User: The target is a bacterial DUF433 domain-containing protein.

Target sequence: MRRFCHGNPVIRGTRLPVSIVVGSLAGGMTFENVQREYGISGDDIRAALKFAGELVEQEQHHPLPA

Starting nanobody, numbered sequentially: QVQLQESGGGLVQAGGSLRLSCTTSGFTSDNYTLSWFRQAPGEEREFVGAILVIYRFTYYADSVKGRFTISRDNAKNTFYLQMNSLKTEDTAVYYCAALTNIYPPARRTENYDYWGQGTQVTVSS

Folding the sequences together gives this model.
């Protein structure tokens, strides 16, 4: 995953934020719709989803400070 | 109160370049998509390109990719469409439009909340 700006992961080889991919799918866009909209591959979408899932898993393993 | 106004259209020879401007006002944050569309006589409005403003992420229709570039001025009140290597097929009225949502589909006209009045671009051979 290539990063261009502080605090917002992007898909490798693009400047497309992972959050845009996840949010678009959550909003009802299909994989095909996302691929056509942003010019990315199904593998890019899967990579974005894998990253997001790993981030959520990481948060569950780290206690939050009070 | 969001307002959009295009300018910079005109007559240009094929192979030439032209830069359009879209002056914006009334936005309360960068949490929106700014897009360019164009309409040739007798045709529907066609997507040209979009910028997800907060992320500065741009993407384009296949027909203009590599020739057109969207950017924003340092004062953050104007967006540009730089059009290079113009073809007669690029002749159209060009519109800027805004969608107050960063989860497009930016390519579909029916989703846009705000439109400018358009500026004519004519590319002669």
């Amino acid at each position: 995953m290539r990063r261009f700006c502080h605090g917002n992961p992007v898909i490798r080889g693009t400047r497309l934020p992972v959050s845009i991919v996840v949010g678009s799918l959550a909003g009802g866009m299909t994989f095909e719709n996302v691929q056509r909209e942003y010019g990315i591959s199904g593998d890019d979408i899967r990579a974005a989803l894998k990253f997001a899932g790993e981030l959520v898993e990481q948060e569950q393993h780290h206690p939050l400070p009070a | 109160q969001v307002q959009l106004q295009e300018s910079g259209g005109g007559l240009v020879q094929a192979g030439g370049s032209l830069r359009l401007s879209c002056t914006t006002s009334g936005f309360t944050s960068d949490n929106y998509t700014l897009s360019w569309f164009r309409q040739a006589p007798g045709e529907e409005r066609e997507f040209v390109g979009a910028i997800l403003v907060i992320y500065r992420f741009t993407y384009y229709a296949d027909s203009v990719k590599g020739r057109f570039t969207i950017s924003r001025d340092n004062a953050k009140n104007t967006f540009y469409l730089q059009m290079n290597s113009l073809k007669t097929e690029d002749t159209a009225v060009y519109y800027c439009a805004a969608l107050t949502n960063i989860y497009p589909p930016a390519r579909r006209t029916e989703n846009y909340d705000y439109w400018g009045q358009g500026t004519q671009v004519t590319v002669s051979s």

All structures and binding effects here are computed and would need experiments to confirm them.

The first design makes L52→I and F57→Y in the binder's CDR2. How does it fare?

Model: The start has no reliable pose, so its contacts are unknown. This design ranks higher and becomes the baseline. I52 packs against target I20, and Y57 against target R15 and L16. Better nonpolar fit may help, though neither edit is isolated.

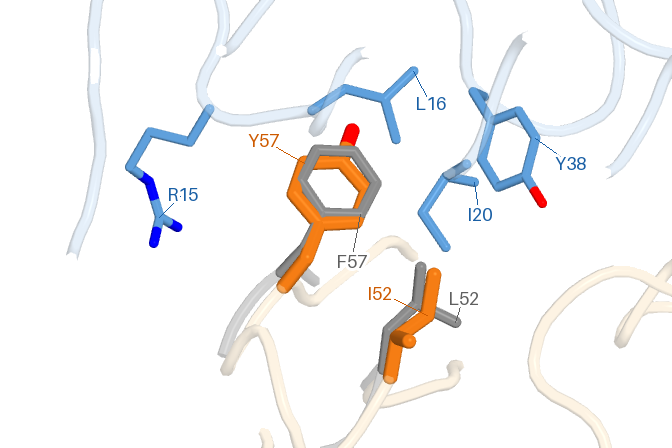
L52→I and F57→Y near target R15, L16, I20 and Y38, with old side chains gray, new ones orange and target residues blue. The close-ups each come from a single predicted structure, whose polar contacts are dashed; the text counts only contacts that most of the models share.

User: What about R56→N, Y59→R and P105→V?

Model: R56 grazes target H6 and R15, Y59 hydrogen-bonds to target E37 and lies against E37 and Y38, and P105 in CDR3 touches target M29. The predicted effect is strongly negative. No dependable pose remains, possibly because Y59's ring is lost.

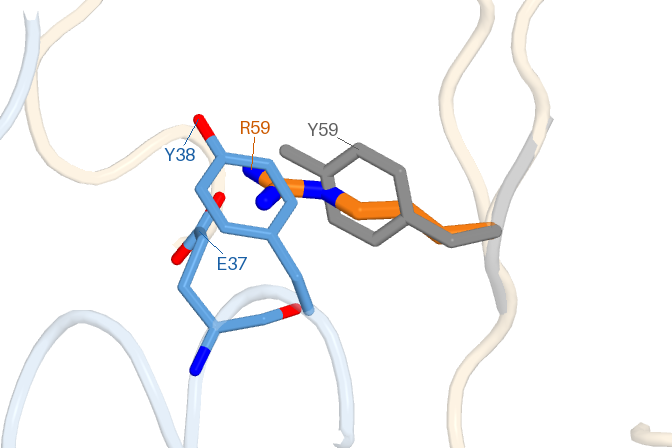
Y59→R, overlaid on the earlier pose, with target E37 and Y38.

User: And R56→D with A106→P?

Model: R56 only brushes the target, while A106's backbone hydrogen-bonds to target E37. The design ranks far lower, with no credible pose. Proline lacks a backbone NH, which could break that bond, but the charge reversal may also matter.

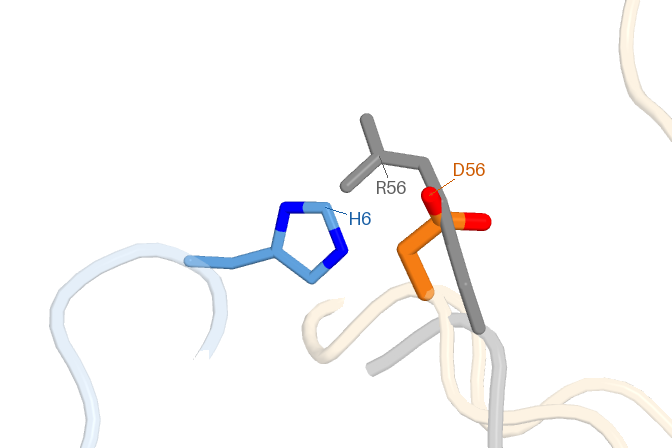
R56→D beside target H6.

User: How do Y103→M and R107→H do?

Model: Y103 rests on target I20 and G23, with a backbone hydrogen bond to target S24. R107 forms a salt bridge with target E37 and bonds to its backbone. The pair is predicted to be very damaging. Placement becomes uncertain, plausibly because methionine lacks the ring and histidine is shorter and mostly neutral.

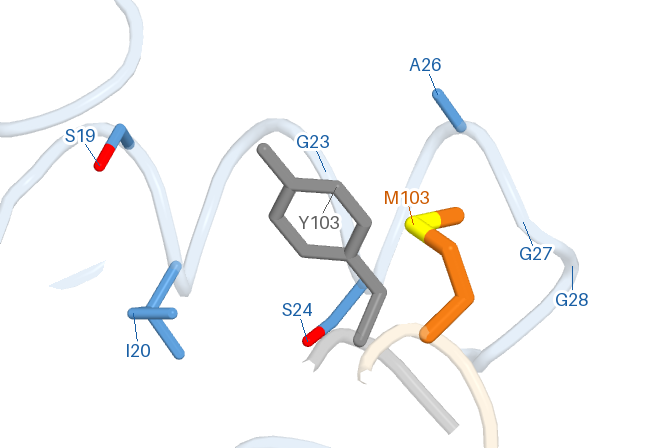
Y103→M, overlaid on the earlier pose, near target I20, G23 and S24.

User: What follows from Y57→F, L99→N and P105→S?

Model: Y57 touches target R15 and L16, L99 has no stable contact, and P105 meets target M29. The predicted effect is positive, and all three edits enter the baseline. F57 keeps both contacts, while S105 hydrogen-bonds to target E37, a possible source of the gain.

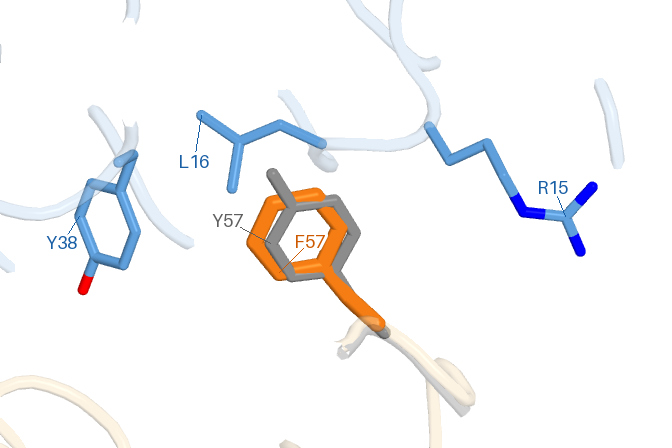
Y57→F near target R15, L16 and Y38.

User: And F57→Y with Y112→H?

Model: F57 lies against target R15 and L16, and Y112 makes no lasting contact. This ranks higher and is the new baseline. Y57 adds target P17, while H112 stays unengaged. Both directions of the swap at 57 accompany gains, so the hydroxyl's value is unclear.

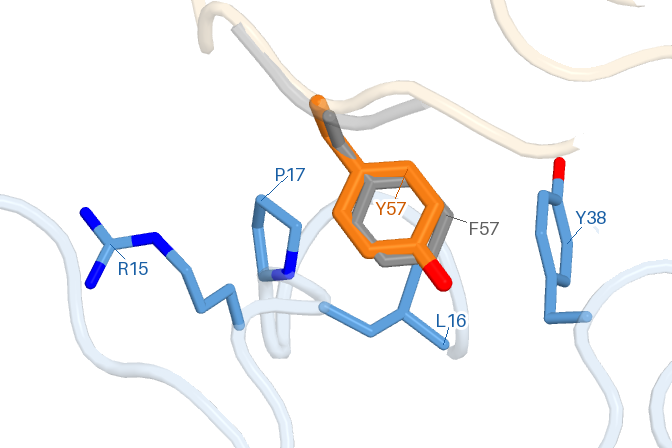
F57→Y near target R15, L16, P17 and Y38.

User: What do Y55→F and Y59→R do?

Model: Y55 packs against target N8, P17 and I20 and hydrogen-bonds to target S19; Y59 engages target E37 and Y38. The design ranks far lower. F55 loses N8 and S19, and although R59 forms a salt bridge with E37, binder R107 loses its bond to that residue's backbone. The tyrosine hydroxyls may matter more than added charge.

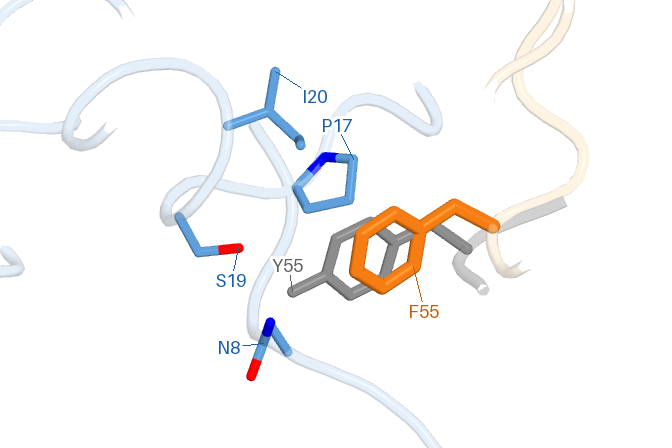
Y55→F near target N8, P17, S19 and I20.

User: What about P104→K alone?

Model: P104 just grazes target M29. The edit is predicted to be advantageous and joins the baseline. K104 has no steady partner, so contacts don't explain the gain.

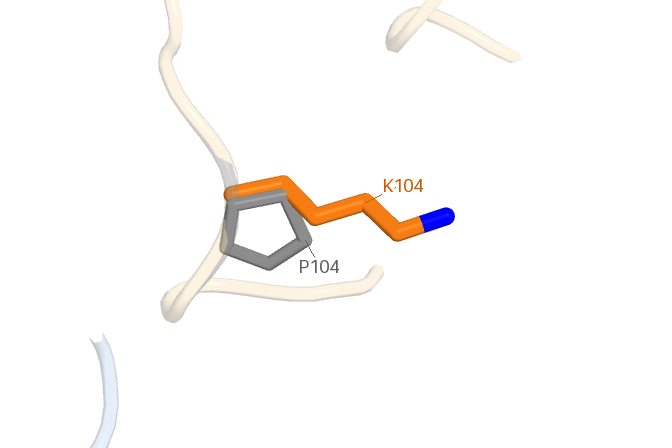
P104→K, with no target residue close enough to draw.

User: And R56→Y with S105→T?

Model: R56 now has no stable contact, and S105 bonds to target E37. The predicted effect is strongly negative. Y56 finds no partner and T105 keeps the bond, but binder Y103 loses its backbone bond to target S24. Threonine's extra methyl may shift CDR3.

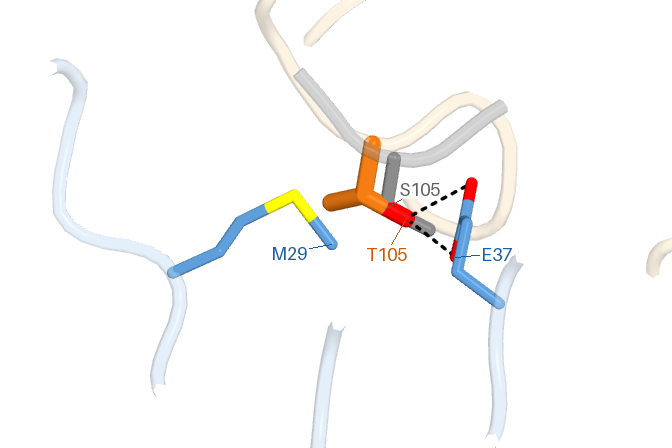
S105→T near target M29 and E37.

User: How do Y57→D, Y59→N and S105→Y fare?

Model: Y57 currently touches target R15, L16 and Y38, while Y59 and S105 bond to target E37. This ranks far lower and has no reliable pose. Replacing two rings with small polar groups probably removes useful packing.

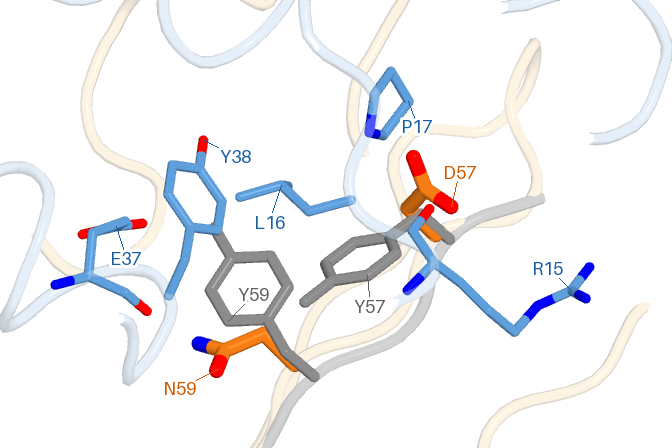
Y57→D and Y59→N, overlaid on the earlier pose, near target R15, L16, E37 and Y38.

User: What about N31→D, N99→G and H112→L?

Model: None of these binder residues steadily touches the target. Together the edits are predicted to be very damaging. The replacements remain unengaged, while contacts shift elsewhere, including binder Y57 losing target Y38. The contacts offer no clear explanation.

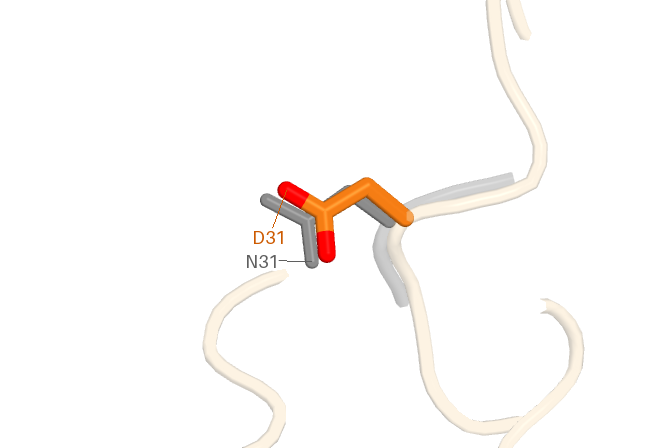
N31→D, with no target residue close enough to draw.

User: And I52→V with Y103→E?

Model: Both old residues pack against target I20, and Y103 also meets target G23 and S24. The design ranks far lower. V52 hardly reaches I20 and E103 keeps only G23, suggesting this helix needs larger, nonpolar surfaces against it.

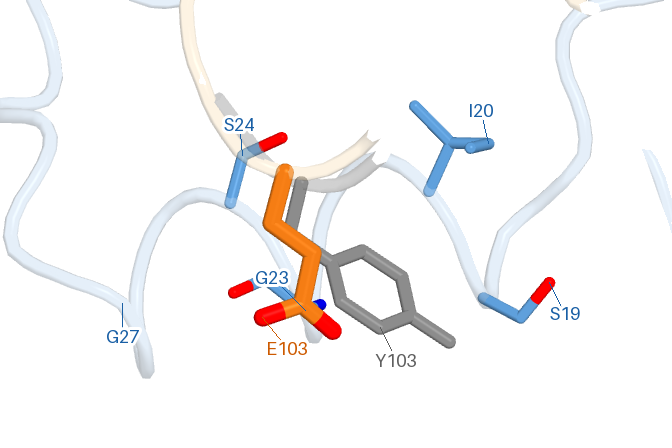
Y103→E near target I20, G23 and S24.

User: What happens with I52→Y, Y55→W and Y103→I?

Model: All three original side chains touch target I20, and Y55 bonds to target S19. The predicted effect is heavily negative, leaving no trustworthy pose. The bigger CDR2 residues may crowd the site, while I103 lacks a flat ring.

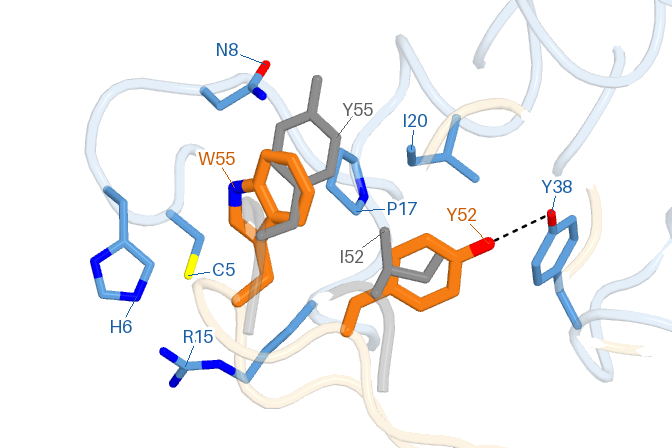
I52→Y and Y55→W near target N8, P17 and I20.

User: How about Y57→L and Y103→W?

Model: Y57 covers target R15, L16 and Y38, and Y103 covers target I20 and G23. This pair ranks far lower. L57 loses Y38, and W103 loses I20 despite keeping the backbone bond to target S24. Shape seems to matter beyond hydrophobicity.

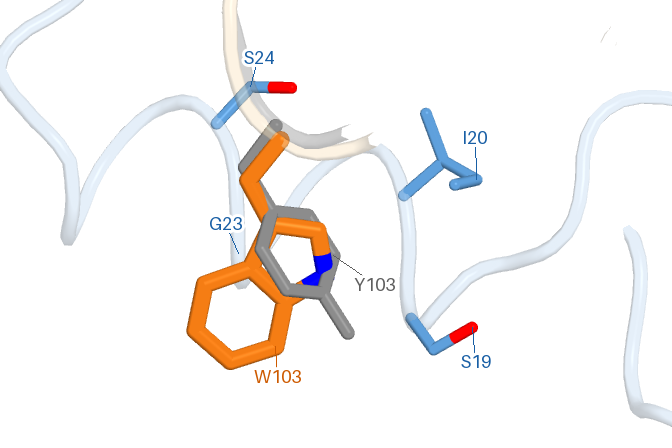
Y103→W near target S19, I20, G23 and S24.

User: And Y59→K with I102→L?

Model: Y59 engages target E37 and Y38, and I102 touches target I20. The edits are predicted to be severely damaging. K59 forms a salt bridge with E37 and L102 keeps I20, but binder I52 loses I20 and binder Y55 loses target N8 and S19. CDR2 may be sitting less snugly.

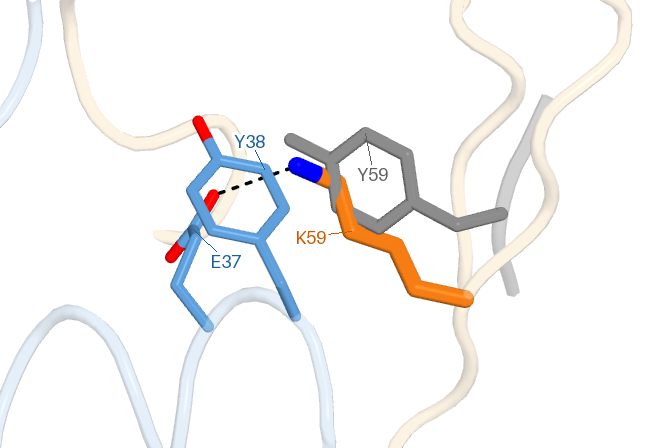
Y59→K beside target E37 and Y38.

User: What about I102→L with S105→R?

Model: I102 sits against target I20, and S105 bonds to target E37. The design ranks lower. L102 keeps its contact, and R105 reaches target M29 and N33 and forms a salt bridge with E37. However, binder Y103 loses its bond to target S24 and binder Y57 loses target Y38, which may outweigh those gains.

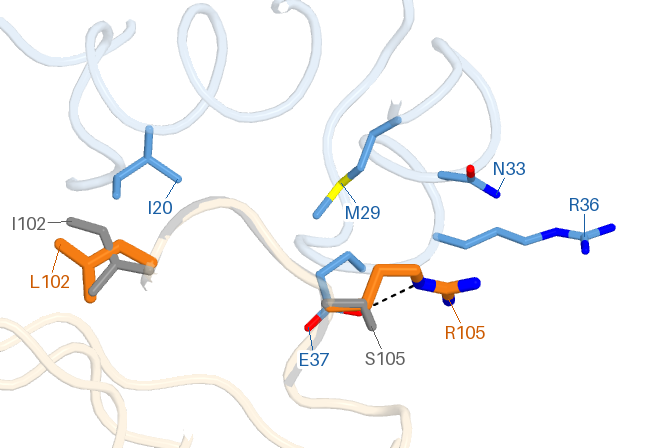
S105→R and I102→L near target I20, M29, N33 and E37.

User: How do Y55→L and Y57→F compare?

Model: Y55 contacts target N8, P17, S19 and I20, and Y57 contacts target R15, L16 and Y38. The predicted effect is strongly negative. F57 keeps its partners and adds P17, whereas L55 loses N8 and the S19 bond, making position 55 the likelier cause.

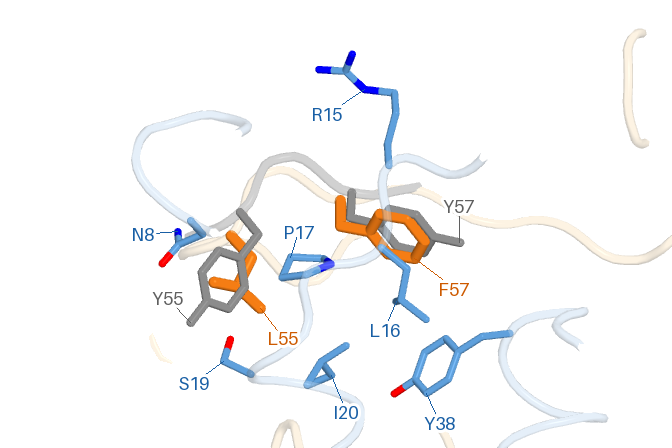
Y55→L and Y57→F near target N8, R15, P17, S19 and Y38.

User: And Y59→N with R107→W?

Model: Both old residues hydrogen-bond to target E37, and R107 adds a salt bridge. This ranks far lower. N59 and W107 still touch E37, and W107 reaches target R36, but those polar links vanish, as does binder Y55's bond to target S19. Packing alone seems a poor substitute.

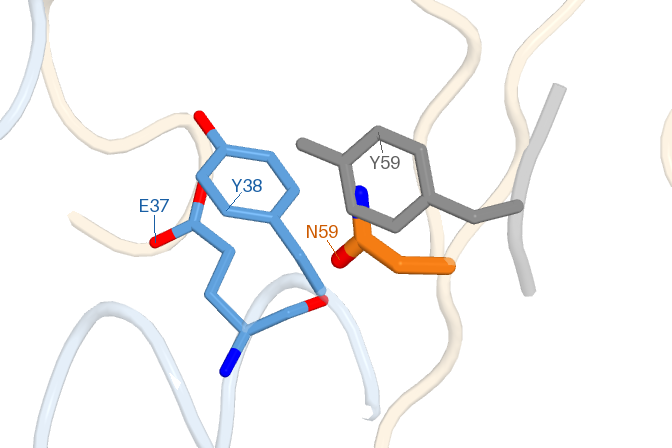
Y59→N beside target E37 and Y38.

User: What do I102→L and Y103→F give?

Model: Both old residues touch target I20, and Y103 also meets target G23 and S24. The pair is predicted to be very damaging. Packing persists, but the backbone bond to S24 disappears, perhaps through a loop shift. Every design with L102 ranks lower, so the missing hydroxyl cannot take sole blame.

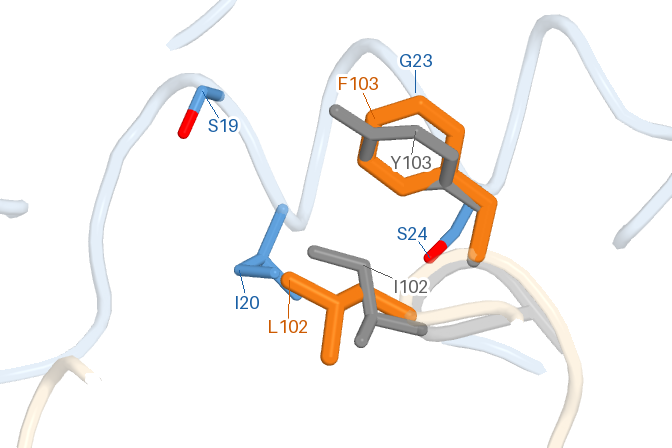
I102→L and Y103→F near target S19, I20, G23 and S24.

User: Which design ranks highest overall, and what does this target want?

Model: The best carries L52→I, F57→Y, L99→N, P104→K, P105→S and Y112→H. It ranks far higher than the start, with a confidently predicted interface.

Its sequence: QVQLQESGGGLVQAGGSLRLSCTTSGFTSDNYTLSWFRQAPGEEREFVGAIIVIYRYTYYADSVKGRFTISRDNAKNTFYLQMNSLKTEDTAVYYCAANTNIYKSARRTENHDYWGQGTQVTVSS

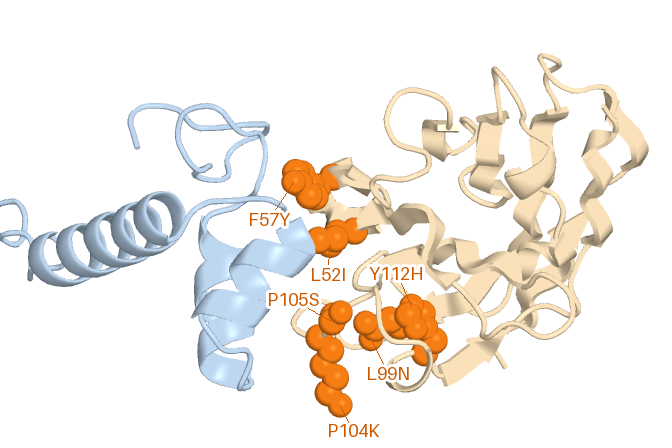
The final complex, with the target pale blue, the binder pale orange and side chains that differ from the start as orange spheres.

The predictions favor a binder that surrounds target I20 with isoleucines at 52 and 102 and tyrosines at 55 and 103, with Y55 bonding to target S19 and Y103's backbone to target S24. They favor an aromatic ring at 57 against target R15, L16 and Y38. Around target E37, they favor hydrogen bonds from binder Y59, a small S105 and the A106 backbone, plus R107's salt bridge. Lysine is preferred to proline at 104, without a steady contact.

Designs rank lower when they swap Y59 for a positive charge, replace Y55, Y103 or R107, reshape the isoleucines, or put proline at 106, and even edits outside the contacts can be costly. Most edits come in groups, so these preferences for individual positions remain inferences.